The target is a DUF2190 family protein: MIDYGGLLLAPLYDVYGVPAILTLDDIDATTADLTAIDKTAGVAVGDNIAVGTVEPGAVIRLSELIAAGLTRESLDGATITFSGNVWRVASHHPKPVPSGEAAGEIILILELQ

The starting antibody Fv, with each chain numbered sequentially, is: VH: QVQLQESGPGLVKPSETLSLTCTVSGFSISDYVWHWVRQAPGKGLEWLGVIDGSGATIYNTPFTSRLTISVDTSKNQFSLKLSSVTAADTAVYYCAREEEEEFDHWGQGTLVTVSS VL: EIVLTQSPDFQSVTPKEKVTITCRASQSVRKGLHWYQQKPDQSPKLLIKHASTLVSGIPSRFSGSGSGTDFTLTINSLEAEDAATYYCQQGSLYPFTFGQGTKLEIK

All structures and binding outcomes described here are computed predictions, not measurements.

The first mutant is heavy Ser30→Asn / light Tyr94→Ser. The original serine hydrogen-bonds to target Asp3, and the tyrosine lies against target Gly69, Leu70 and Thr71. Predicted binding is far weaker than that of the starting design, and no reliable pose emerges. A serine may be too small to cover this target loop, although the two substitutions cannot be separated.

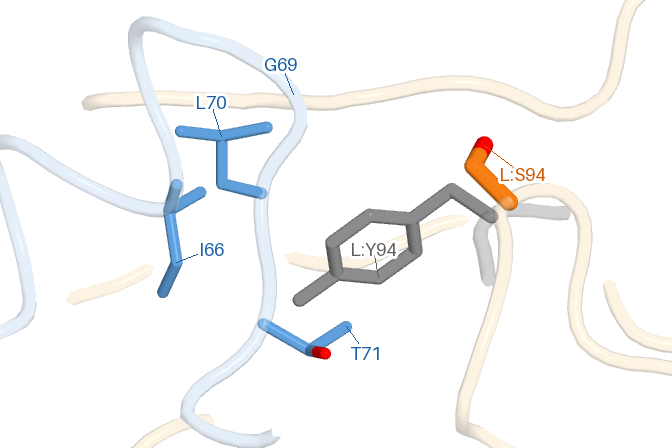
Light Tyr94→Ser is overlaid on the earlier pose beside target Gly69, Leu70 and Thr71, with the old side chain gray, the new one orange and target residues blue. Throughout, dashed lines are the polar contacts of just the one model drawn; the text counts only contacts that most of the models share.

Heavy Ala56→Val, also made on the starting design, enlarges a side chain that touches Ile66 and Ala67 on a target helix. Predicted binding is stronger, and this mutant becomes the running best. Valine meets the same residues and probably buries more of their nonpolar surface. Elsewhere, light Arg30 gains a salt bridge and a hydrogen bond to target Asp25, while light Ser92 loses its hydrogen bond to target Glu73.

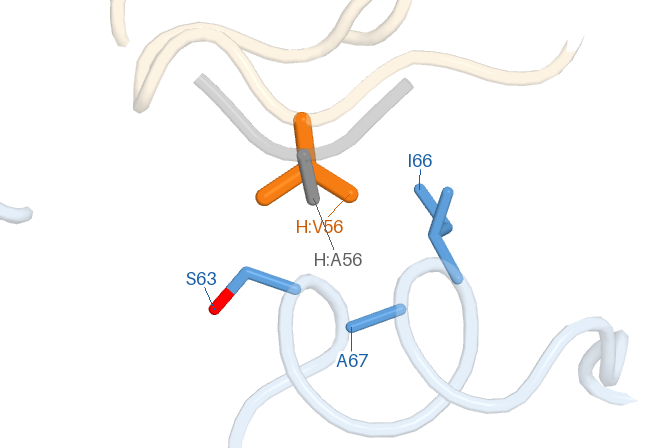
Heavy Ala56→Val is shown with target Ser63, Ile66 and Ala67.

Light Ser92→Leu replaces a residue that rests on target Glu73 and hydrogen-bonds through its backbone to target Thr71. Predicted binding is essentially unchanged, so serine stays. Leucine keeps both contacts and adds a backbone hydrogen bond to target Ser74, but light Arg30 loses its salt bridge to target Asp25. Gains and losses may cancel.

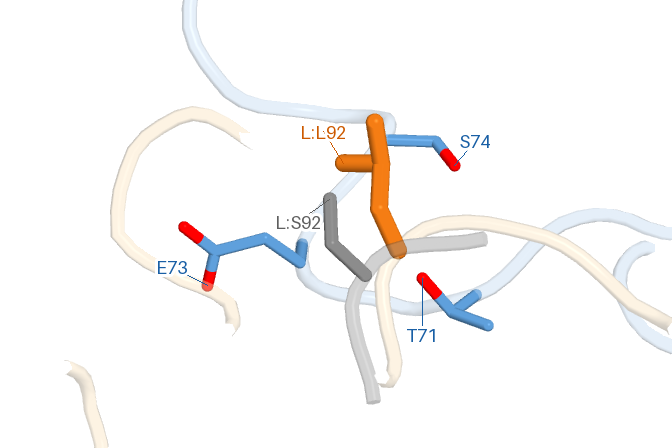
Light Ser92→Leu is shown with target Thr71, Glu73 and Ser74.

Heavy Asp31→Gly / Asp52→Ile / Glu100→Arg replaces three acids. The first grazes target Glu101, Ala102 and Ala103, the second lies against target Ser63 and Ile66, and the third touches target Arg72. The result is much weaker predicted binding, with no dependable pose. The new arginine may repel target Arg72, and branched isoleucine may fit poorly against the helix, but neither effect is isolated.

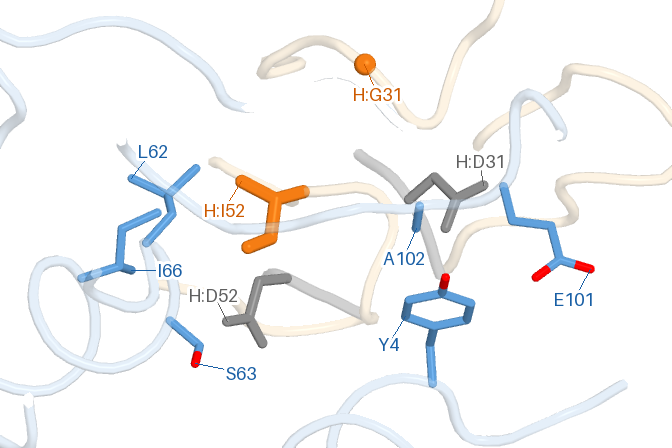
Heavy Asp52→Ile and Asp31→Gly appear with target Ser63, Ile66, Glu101 and Ala102.

In heavy Ser28→Arg / heavy Val33→Phe / light Lys31→Asn, the outgoing serine has no steady partner, the valine contacts target Ile66, and the lysine just reaches target Glu73. Predicted binding is far weaker, and the antibody cannot be placed with confidence. Crowding of the helix by the phenyl ring is one plausible cause, though the other substitutions may contribute.

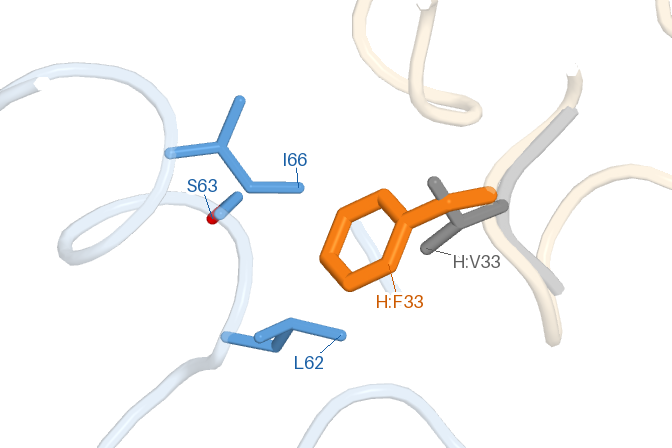
Heavy Val33→Phe is overlaid on the earlier pose near target Leu62, Ser63 and Ile66.

Heavy Asp31→Val removes the charge that skims target Glu101, Ala102 and Ala103. Predicted binding holds level, and the substitution is not kept. Valine settles against target Tyr4 and Ala103 while light Arg30 loses its salt bridge to target Asp25, so any benefit from the new packing appears small or offset.

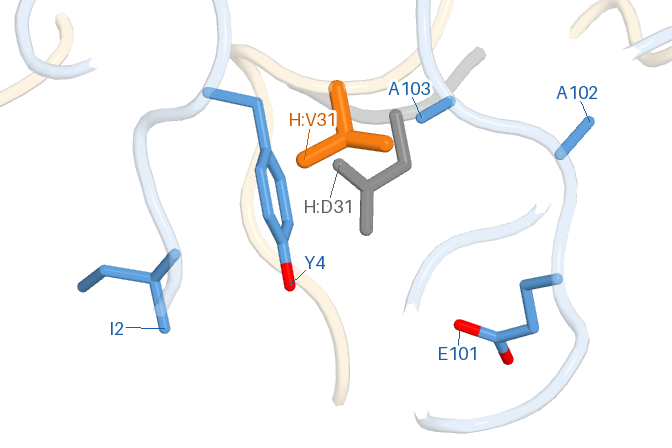
Heavy Asp31→Val is shown with target Tyr4, Glu101, Ala102 and Ala103.

Heavy Tyr32→Asn / Ile58→Thr alters a ring that brushes target Glu101 and Ala102 and a side chain resting on target Ile66. There is little change in predicted binding, and the running best stands. Asparagine remains marginal, while threonine hydrogen-bonds to the backbone of target Ile66. That bond may only compensate for the packing that heavy Ile58 and Val33 no longer supply.

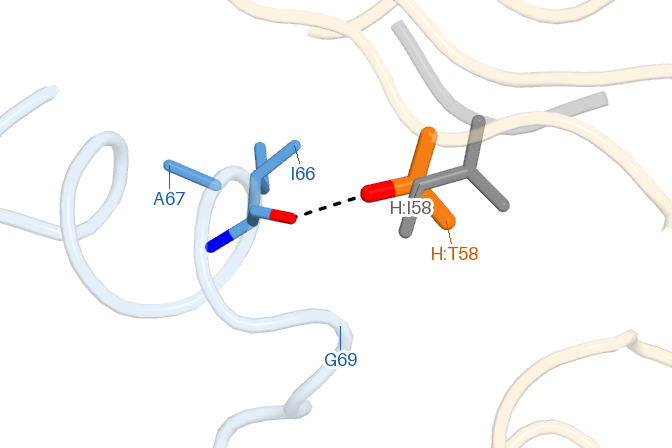
Heavy Ile58→Thr is shown with target Ile66, Ala67 and Gly69.

Heavy Asp31→Ala / Glu100→Gly trims the acids beside target Ala102 and Arg72, respectively. Predicted binding is about the same, and neither substitution is retained. Both new residues make only glancing contact, which suggests that neither acid is essential.

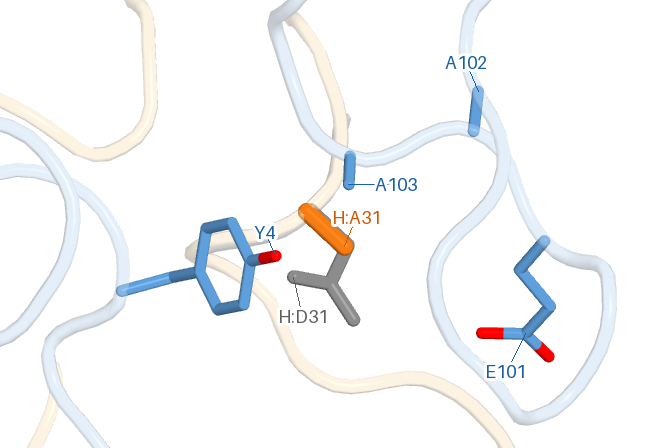
Heavy Asp31→Ala appears with target Tyr4, Glu101, Ala102 and Ala103.

The next mutant is heavy Asp31→Leu / heavy Asp52→Asn / light Arg30→Asn. Heavy Asp31 is peripheral, heavy Asp52 contacts target Ser63 and Ile66, and light Arg30 pairs with target Asp25 and touches target Asp76. Predicted binding weakens sharply, leaving no trustworthy pose. Removing a positive charge from this acidic patch could be responsible, as could disturbing heavy position 52.

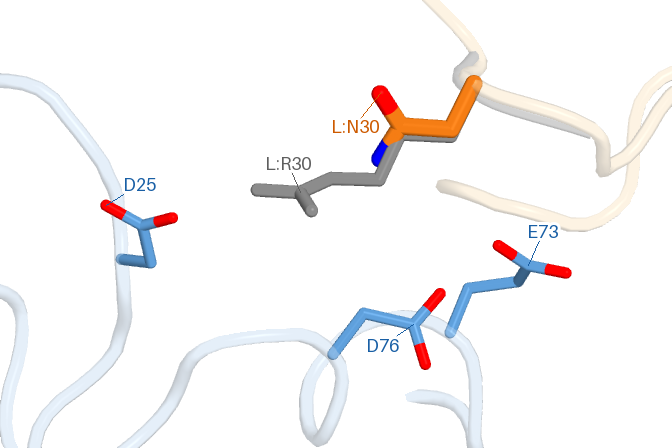
Light Arg30→Asn is overlaid on the earlier pose with target Asp25, Glu73 and Asp76.

Heavy Ile58→His / light Tyr94→Leu changes the isoleucine on target Ile66 and the tyrosine across target Gly69, Leu70 and Thr71. Stronger predicted binding makes this the running best, with heavy Val56 carried along. Histidine hydrogen-bonds to the backbone of target Ile66 and packs against both that residue and target Gly69. Leucine covers target Gly69 and Thr71, forming a backbone-to-backbone hydrogen bond with the glycine, and light His34 gains a hydrogen bond to target Glu73. Together the substitutions seem to fit the exposed backbone at the end of the helix more closely.

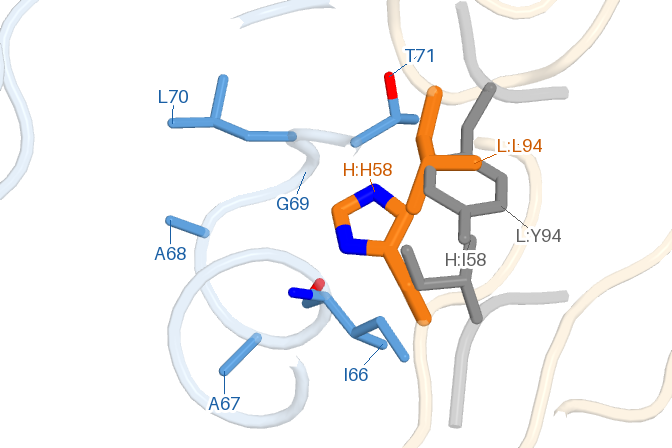
Light Tyr94→Leu and heavy Ile58→His are shown with target Ile66 through Thr71.

Heavy Tyr32→His / heavy Val56→Ala / light Ser92→Leu follows. In the running best, the tyrosine has no steady contact, the valine touches target Ser63, Ile66 and Ala67, and the serine's backbone hydrogen-bonds to target Thr71, Glu73 and Ser74. Predicted binding is stronger, and all three substitutions carry forward. Histidine finds no lasting partner, alanine touches only target Ser63, and leucine keeps the bond to target Thr71 while lying on target Glu73 and Ser74. Several heavy-chain contacts with target Arg72 disappear, including a salt bridge. The contacts do not readily explain the gain, especially as this leucine alone is neutral in an earlier background and valine outperforms alanine in the starting one.

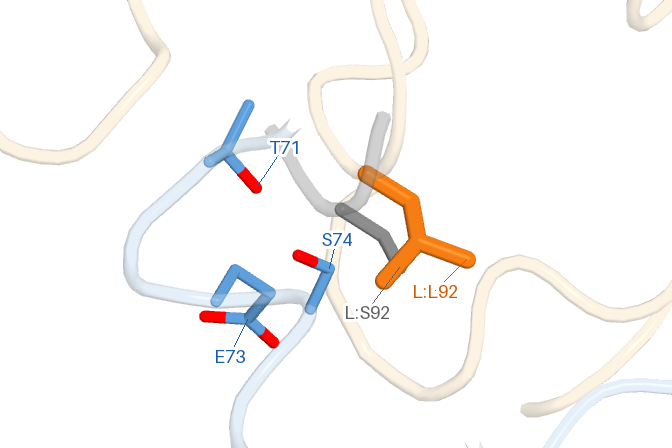
Light Ser92→Leu appears beside target Thr71, Glu73 and Ser74.

Heavy Asp52→Glu / Ser54→Asn / Ala56→Ser enlarges three residues that respectively touch target Ile66, graze target Gly6 and Ser63, and rest on target Ser63. Predicted binding is weaker, so the mutant is set aside. Glutamate still meets target Ile66, asparagine contacts target Gly6, and serine hydrogen-bonds to the backbone of target Ser63. These contacts reveal no clear defect, though burying larger polar groups may carry a cost.

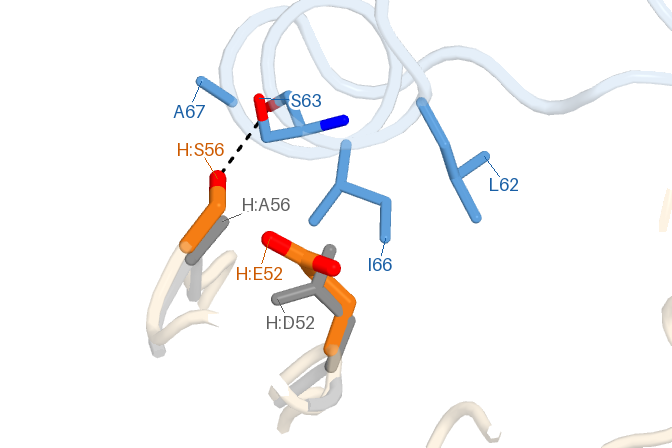
Heavy Asp52→Glu and Ala56→Ser are shown with target Leu62, Ser63, Ile66 and Ala67.

Heavy Asp52→Tyr changes only the aspartate against target Ile66. This makes predicted binding far weaker, even though tyrosine reaches both Leu62 and Ile66 of the target. The site seems to prefer a short acid, consistent with the losses in mutants carrying isoleucine, asparagine or glutamate there.

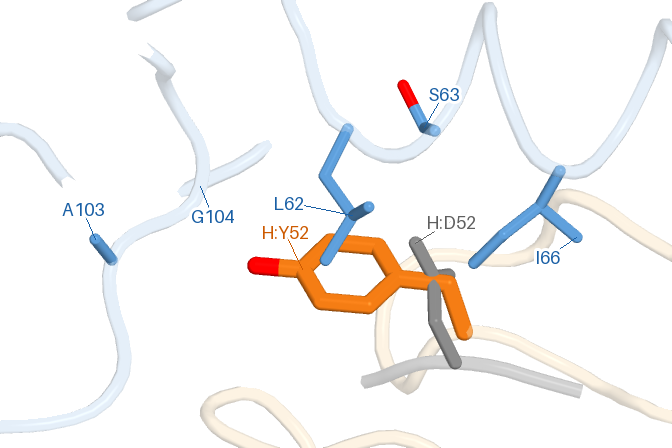
Heavy Asp52→Tyr is shown with target Leu62, Ser63 and Ile66.

In heavy His58→Glu / heavy Glu101→Gly / light Leu94→Tyr, the outgoing histidine and leucine hold target Ile66 and Gly69. Heavy Glu101 touches target Thr71 and Glu73 and hydrogen-bonds to the backbone of target Arg72. Predicted binding is much weaker than for the running best. Tyrosine keeps leucine's contacts and adds target Leu70 and Thr71, but the new glutamate only skims the helix end and glycine makes no steady contact. The lost heavy-chain hydrogen bonds and packing are a likely cause.

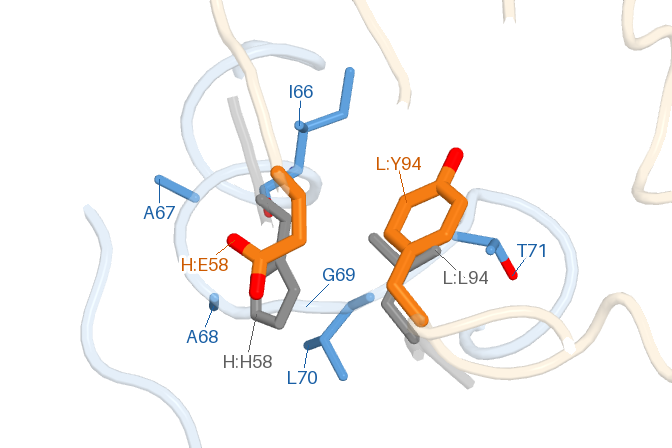
Light Leu94→Tyr and heavy His58→Glu appear with target Ile66 through Thr71.

Light Arg30→Leu / Leu94→Tyr replaces the arginine that hydrogen-bonds to the backbone of target Glu73 and Asp76, and the leucine on target Ile66 and Gly69. Predicted binding is far weaker. The antibody adopts a different pose, with the new leucine on target Gly57 and Ile109 and the tyrosine on target Pro96 and Val97. Because tyrosine is compatible with the original pose in other designs, loss of the arginine is the likelier cause of the shift.

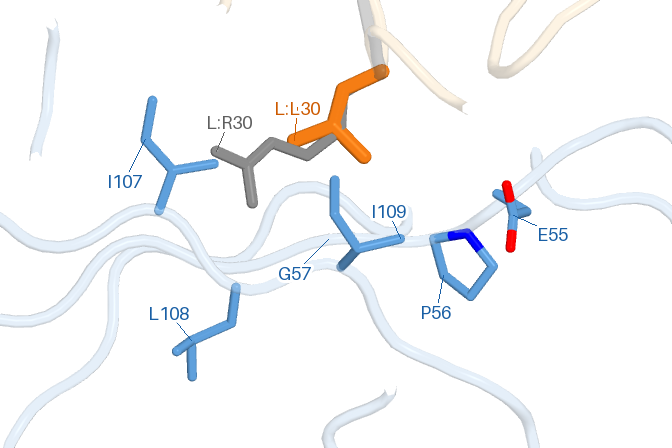
Light Arg30→Leu is shown near target Gly57 and Ile109, with the previous binder overlaid on the new pose.

The best design overall carries heavy Tyr32→His / heavy Ile58→His / light Ser92→Leu / light Tyr94→Leu, with heavy position 56 back at alanine. Its predicted binding is far stronger than that of the starting design, and its interface is modelled with moderate confidence. Its sequence is: VH: QVQLQESGPGLVKPSETLSLTCTVSGFSISDHVWHWVRQAPGKGLEWLGVIDGSGATHYNTPFTSRLTISVDTSKNQFSLKLSSVTAADTAVYYCAREEEEEFDHWGQGTLVTVSS VL: EIVLTQSPDFQSVTPKEKVTITCRASQSVRKGLHWYQQKPDQSPKLLIKHASTLVSGIPSRFSGSGSGTDFTLTINSLEAEDAATYYCQQGLLLPFTFGQGTKLEIK

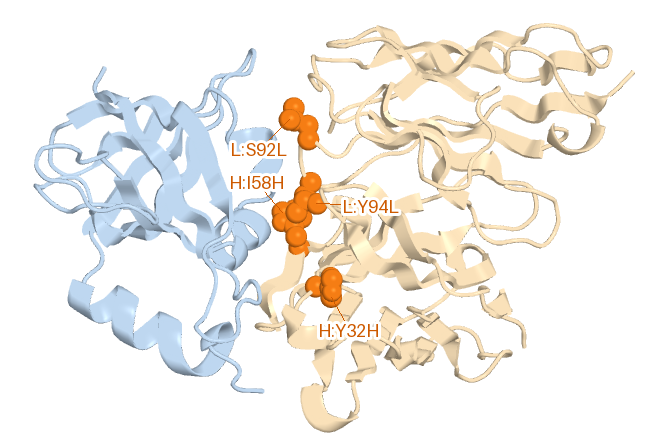
The final complex is shown with the target pale blue, the binder pale orange and side chains that differ from the start as orange spheres.

The predictions favor a binder that grips the target from Ser63 to Asp76, combining hydrogen bonds to its backbone with close packing. Around target Ile66 and Gly69, they favor a short acid at heavy 52, a small nonpolar residue at heavy 56, and heavy His58 paired with light Leu94. Along target Thr71 to Asp76, they favor the long hydrogen-bonding side chains of heavy Glu101 and light Arg30, supported by nonpolar contacts from light Leu92 and Phe96. Several of these preferences rest on combined substitutions, and light Phe96 is never varied.

Heavy positions 31 and 32 appear tolerant, and heavy 100 accepts glycine. The predictions argue most directly against an aromatic ring at heavy 52. Less directly, they disfavor bulk at heavy 33, a positive charge at heavy 100, an acid at heavy 58, a very small residue at light 94, and removal of heavy Glu101 or light Arg30.